Q: The target is a winged helix-turn-helix DNA-binding domain protein from unclassified Zobellviridae.

Target sequence: MRVDKADKEWRAFHVWTSHMKKGSKTYSILWDLFCSRGRPVSLALLAHVHCTTKGSVSRLITQMARREQIVVRRSGGDKMRAYTLIEMGGMTWR

Starting nanobody: DVQLVESGGGLVQPGGSLRLSCAASESIFGFHFMAWYRQGPGEQRELVAVIASSGSTYYADSVKGRFTISRDNAKNMVYLLMSNLRPEDTAVYYCNRDDDGPWGQGTQVTVSS

All structures and outcomes here are predictions, with no binding measurements behind them.

What do Y58A and D99R do, numbering sequentially along each chain?

A: They give a poorer predicted binder. The nanobody's Tyr58, in CDR2, rests against target His48 and Val49, which alanine may be too short to reach. Asp99, in CDR3, has no steady partner. The variant cannot be placed reliably, so the starting design remains the parent sequence.

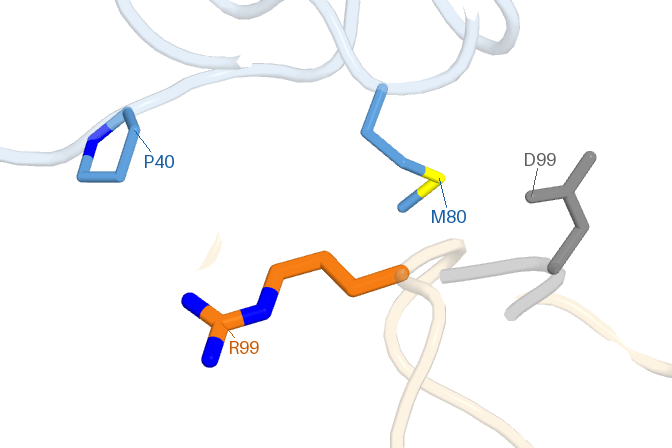
D99R overlaid on the parent pose near target Pro40 and Met80, with the old side chain gray, the new one orange and target residues blue. Throughout, dashed lines are the polar contacts of just the one model drawn; the text goes by what most predictions agree on, which may be fewer bonds.

Q: What about F33H with Y58H?

A: The modelled interface deteriorates. Binder Phe33, in CDR1, lies against target Asp32 and a hydrophobic patch of Val41, Leu45, Leu46 and Val49. Polar histidine may suit that patch less, but Tyr58 changes too and the binding position is uncertain.

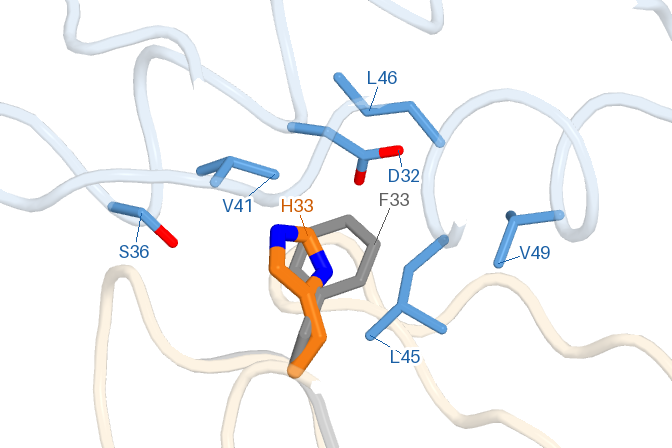
F33H on the parent pose, with target Val41, Leu45, Leu46 and Val49.

Q: And F29Y with V50F?

A: This is expected to be a much weaker binder. Binder Phe29, in CDR1, has no consistent contact, while Val50, in CDR2, meets target Val49. A ring at 50 might crowd that contact, though no dependable pose shows it.

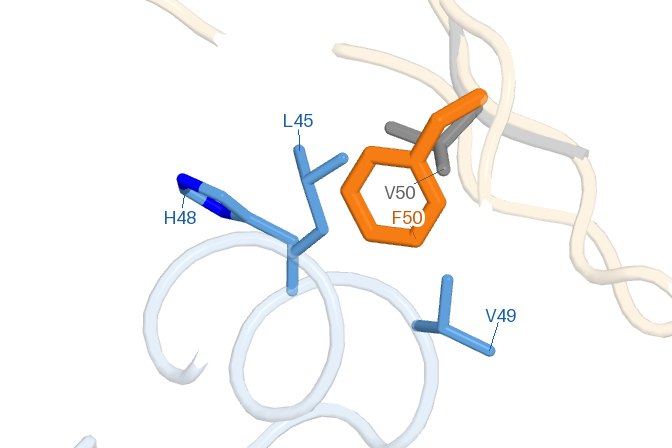
V50F on the parent pose, beside target Leu45, His48 and Val49.

Q: How do V50L and D100G fare?

A: The modelled interface deteriorates sharply, leaving the docking unresolved. Leucine stays hydrophobic but may be too long against target Val49. Glycine could also loosen CDR3, where Asp100 only grazes target Lys79 and Met80.

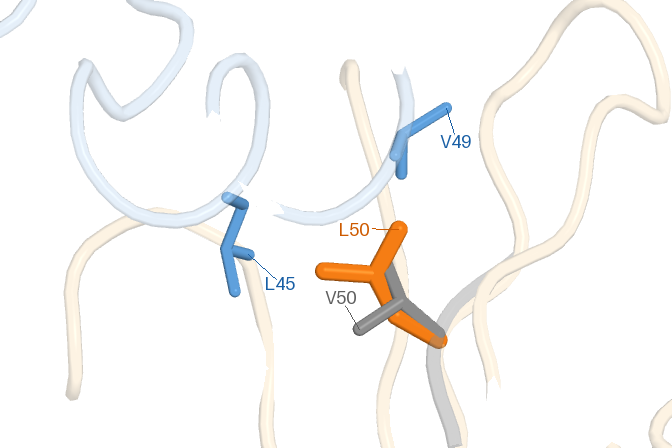
V50L on the parent pose, beside target Leu45 and Val49.

Q: What happens with A52G and Y58N?

A: The result is a poorer predicted binder, with no settled position. Both original CDR2 residues touch target Val49, so shrinking them together may thin the cover over this hydrophobic side chain.

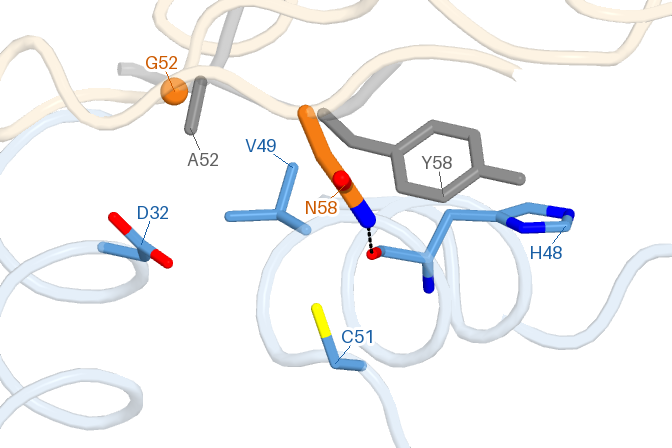
Y58N and A52G, with target Asp32, His48 and Val49.

Q: And S54V with D98Y?

A: Weaker binding is expected. Binder Ser54 hydrogen-bonds to target Asp32 through both backbone and side chain, and valine lacks the hydroxyl. Binder Asp98 only brushes target Met80. Where the tyrosine would sit is unclear, and either mutation could be responsible.

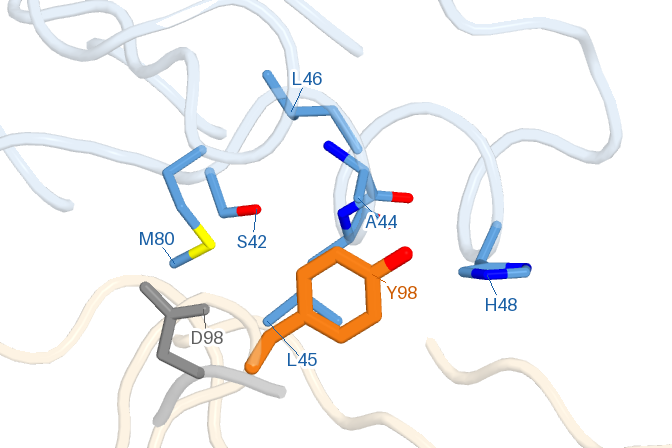
D98Y on the parent pose, near target Ala44, Leu45 and Met80.

Q: What if A52G is paired with S56M?

A: The modelled interface deteriorates. Glycine removes the binder's Ala52 methyl from target Val49, which Ser56 hardly reaches. Methionine offers more hydrophobic surface, but no trustworthy pose shows it being used.

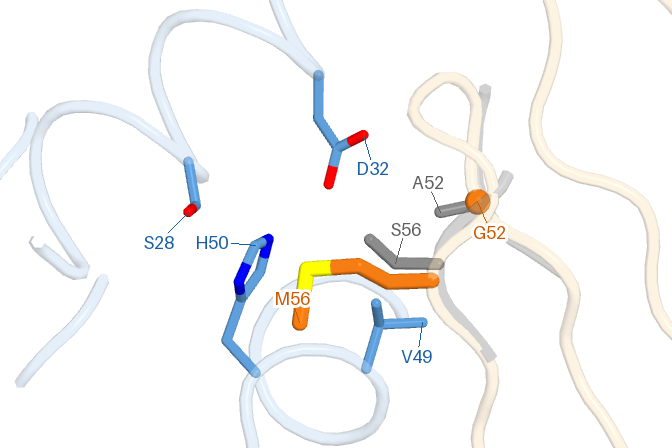
S56M and A52G, with target Asp32, Val49 and His50.

Q: How about S54D and Y58L?

A: They make a poorer predicted binder, with uncertain geometry. Aspartate at 54 could repel target Asp32, the serine's hydrogen-bond partner, while leucine replaces the ring lying against target His48 and Val49.

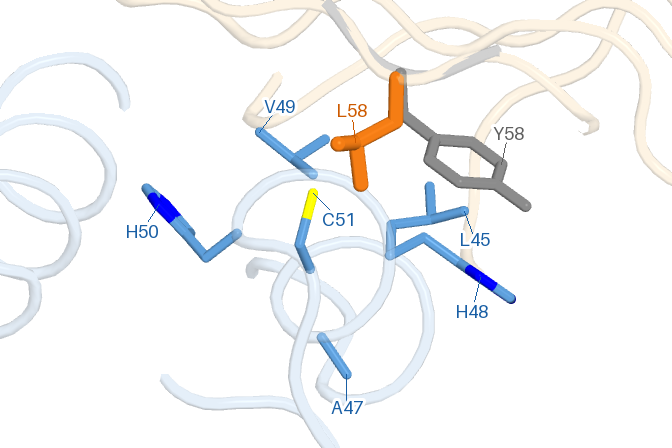
Y58L on the parent pose, near target His48 and Val49.

Q: What do F33Y and S53T do?

A: The variant is expected to be a weaker binder. Tyrosine brings a hydroxyl to the hydrophobic patch under binder Phe33, and threonine adds a methyl where Ser53 meets target Cys35. Either might fit badly, but the placement is too doubtful to tell.

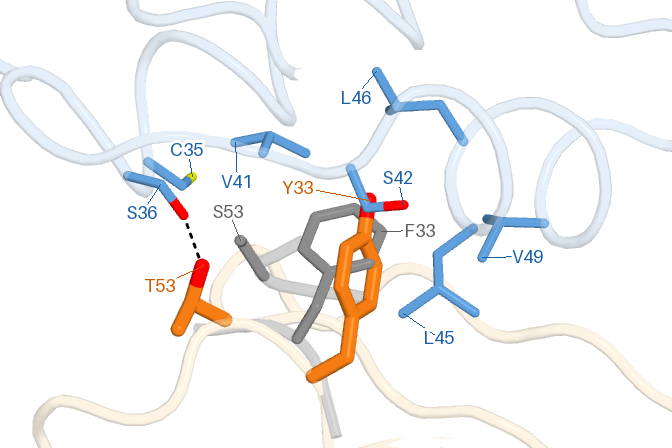
F33Y and S53T, with target Cys35, Val41, Leu45 and Leu46.

Q: And F33G with T57V?

A: This is a poorer predicted binder and docks ambiguously. Glycine removes the whole ring from the target's hydrophobic patch. That seems a likelier cause than the change at binder Thr57, which only skims target Val49, though the effects are not separated.

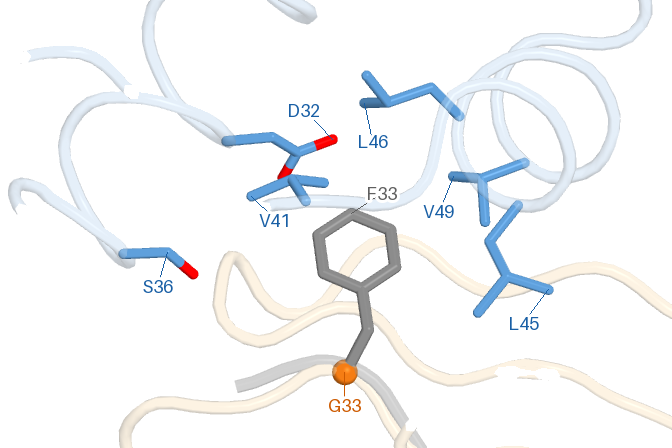
F33G on the parent pose, with target Val41, Leu45, Leu46 and Val49.

Q: What follows from V50K and S56G?

A: The modelled interface deteriorates, and no clear pose emerges. Lysine puts a long, charged side chain where the binder's valine meets target Val49, plausibly a mismatch. Glycine at 56 gives up only a marginal contact with that residue.

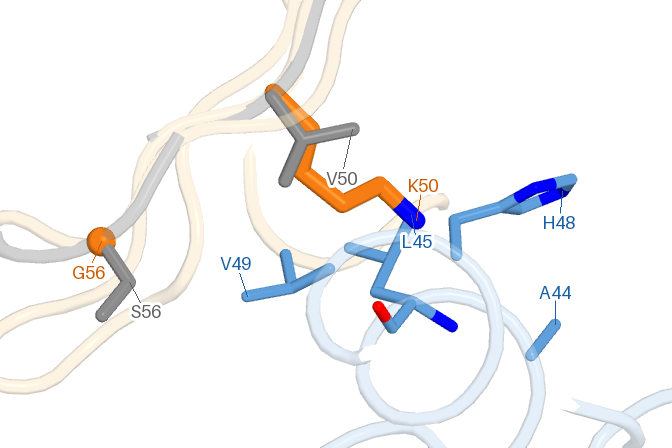
V50K and S56G on the parent pose, near target Leu45, His48 and Val49.

Q: How do S56L and Y58I compare?

A: A much weaker binder is expected. Both add branched hydrocarbon where the parent sequence approaches target Val49, yet the variant finds no reliable position. Hydrophobicity alone seems insufficient here.

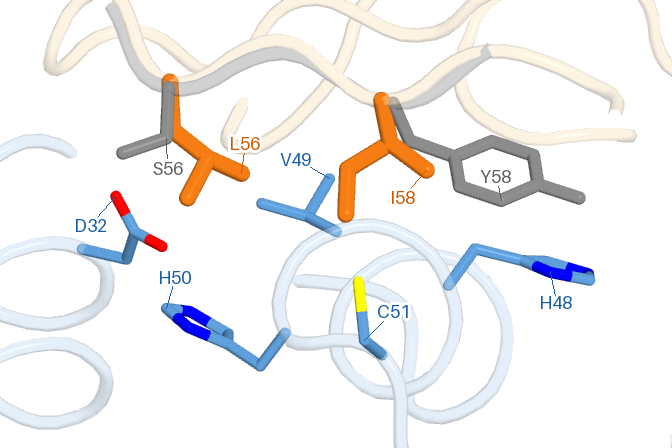
Y58I and S56L on the parent pose, near target His48, Val49 and His50.

Q: What about F29S with D100N?

A: The modelled interface improves greatly. Binder Ser29 hydrogen-bonds through its backbone to target Arg39, where phenylalanine had no steady contact. Asn100 grazes target Arg81 instead of Lys79 and Met80. Binder His32 gains a hydrogen bond to target Asp32 and a backbone-to-backbone bond with Pro40, and binder Ser53 now meets Arg39. CDR1 may be settling better, though neither mutation can take sole credit. This becomes the parent sequence.

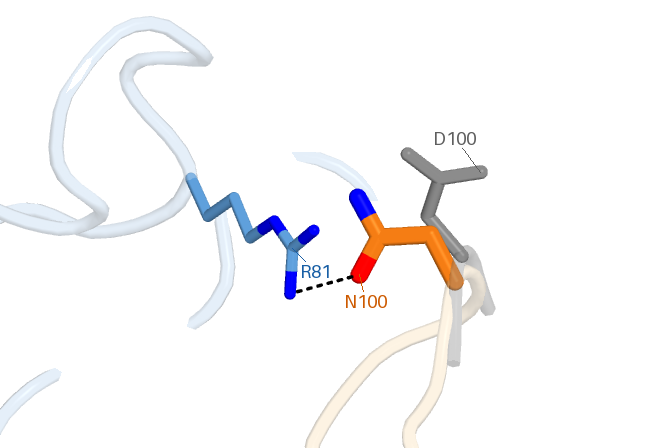
D100N beside target Arg81, with the old binder overlaid on the new pose.

Q: What do S53R and Y58F do to that?

A: They yield a far poorer predicted binder, without a clear pose. Binder Ser53 sits against target Arg39, so arginine may bring repulsion and crowding. At 58, beside target Val49, only a hydroxyl is removed.

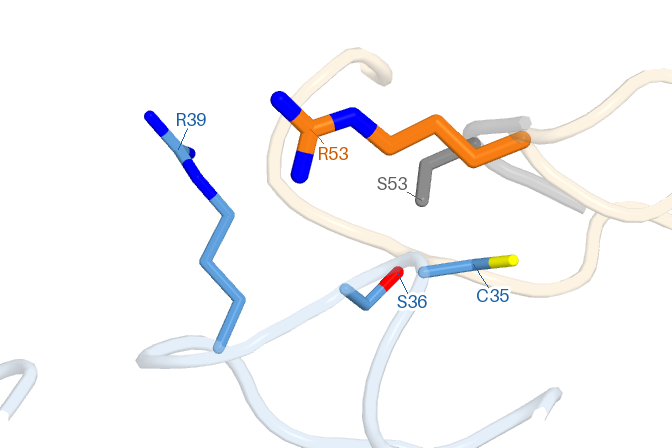
S53R, with target Cys35, Ser36 and Arg39.

Q: And H32P with Y58N?

A: Much weaker binding is expected, and the docking is indeterminate. Binder His32 touches target Ser36 and Val41 and hydrogen-bonds to Asp32 and Pro40. Proline has neither a polar ring nor a backbone NH, so it probably cannot keep those bonds. Asparagine also shrinks the side chain facing target Val49.

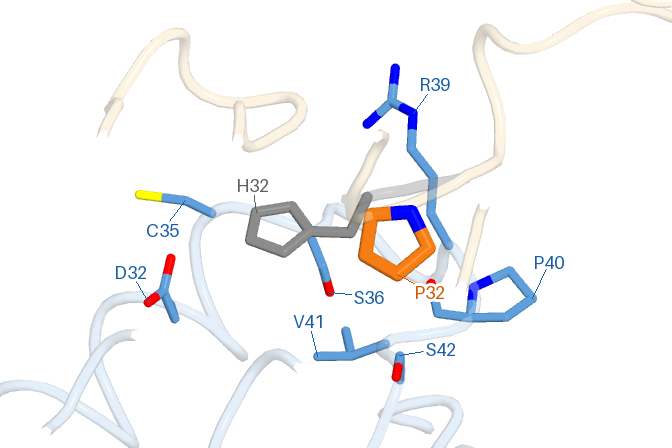
H32P on the parent pose, with target Asp32, Ser36, Pro40 and Val41.

Q: What if H32P comes with A52S?

A: The modelled interface deteriorates severely. Binder Pro32 touches target Asp32, Cys35 and Ser36, but the histidine's hydrogen bonds are gone. Ser52 brushes target Val49 instead of Asp32. The nanobody shifts, losing its Ser29 and Ser53 contacts with target Arg39 and its Ala35 contact with Leu45, while its Arg97 approaches the like-charged Arg39.

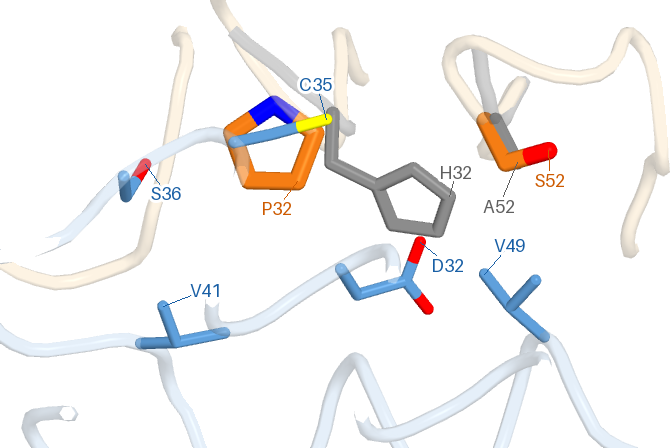
H32P and A52S near target Asp32, Cys35 and Val49, with the old binder overlaid on the new pose.

Q: And A52S with Y58N?

A: Predicted binding is essentially unchanged, and the parent sequence stays. Binder Asn58 still meets target Val49, Ser52 has no steady partner, and Phe33 loses contact with target Asp32. So this background does not need a ring at 58. Tolerance of this pair also points to proline as the cause of the previous two losses.

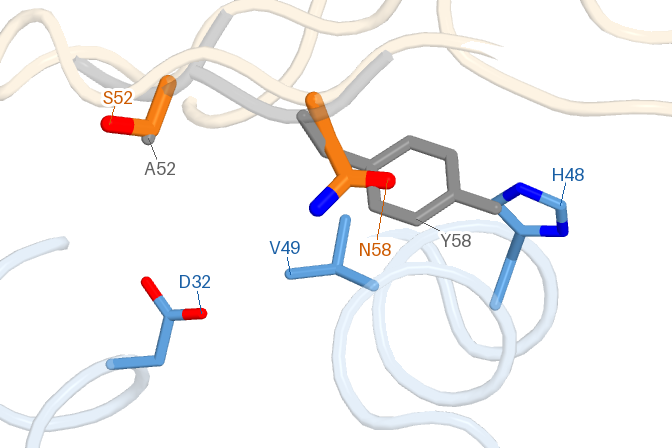
Y58N and A52S, with target Asp32, His48 and Val49.

Q: How does H32P fare with Y58H?

A: It is a far poorer predicted binder, with no reliable placement. Histidine's effect beside target Val49 is unknown, but losing the binder's His32 hydrogen bonds would again explain the result.

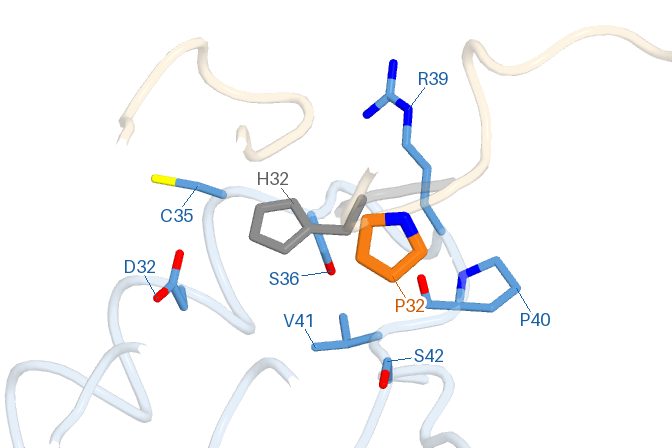
H32P on the parent pose, near target Asp32, Arg39 and Pro40.

Q: What about G30M and F31W?

A: The variant is expected to be a stronger binder and becomes the parent sequence. In CDR1, Gly30 and Phe31 only skim target Arg39 and Pro40. Met30 remains marginal, but Trp31 lies against target Pro40, Ser42 and Ala82, suggesting that its broader ring helps, although it is not tested alone. Binder His32 gains packing and a hydrogen bond to the backbone of target Asp32. Against that, Ser29 loses its bond to target Arg39, and framework Arg71 comes near that positive charge.

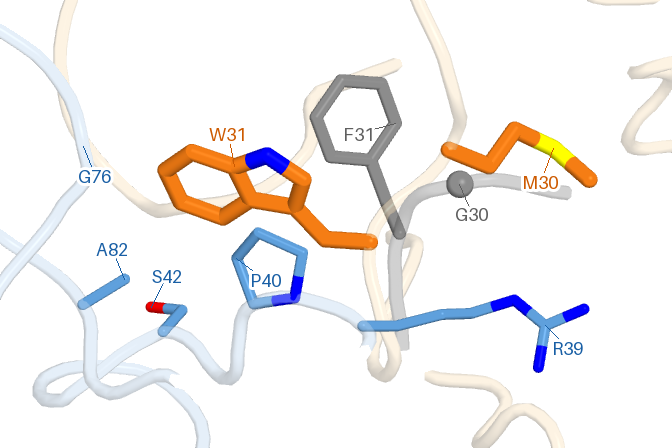
F31W and G30M, with target Arg39, Pro40, Ser42 and Ala82.

Q: Which design is best overall?

A: The one carrying F29S, G30M, F31W and D100N, a far better predicted binder than the start, with a confidently modelled interface.

Final sequence: DVQLVESGGGLVQPGGSLRLSCAASESISMWHFMAWYRQGPGEQRELVAVIASSGSTYYADSVKGRFTISRDNAKNMVYLLMSNLRPEDTAVYYCNRDDNGPWGQGTQVTVSS

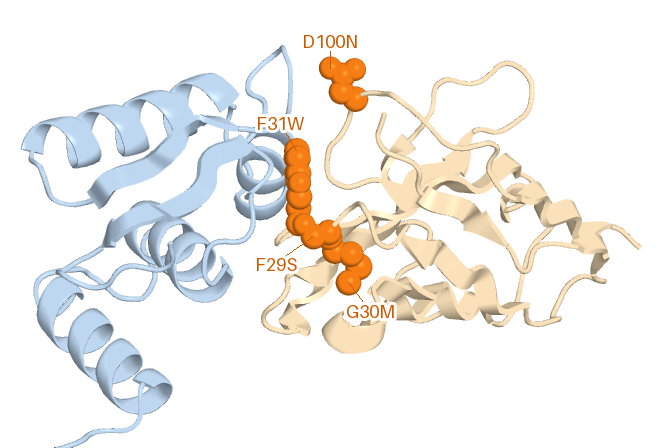
The final complex, with the target pale blue, the binder pale orange and side chains differing from the start as orange spheres.

Q: What does this target want from a binder?

A: The predictions favor a CDR1 with a broad aromatic at 31 against target Pro40, Ser42 and Ala82, histidine at 32 bonding to Asp32 and Pro40, and phenylalanine at 33 over Val41, Leu45, Leu46 and Val49. Binder Ala35, Leu47 and a compact Val50 extend that hydrophobic cover, while 58 can be tyrosine or, in at least one background, asparagine. Small serines at 53 and 54 suit the surface around target Cys35. In CDR3, Asp98 forms a salt bridge with target Arg81, the Gly101 backbone bonds to the same arginine, and Asp99 rests on Ala44.

The predictions argue most clearly against proline at 32. Since mutations always come in pairs, they argue more tentatively against replacing Phe33, enlarging Val50, and adding negative charge near target Asp32 or positive charge at 53 beside Arg39.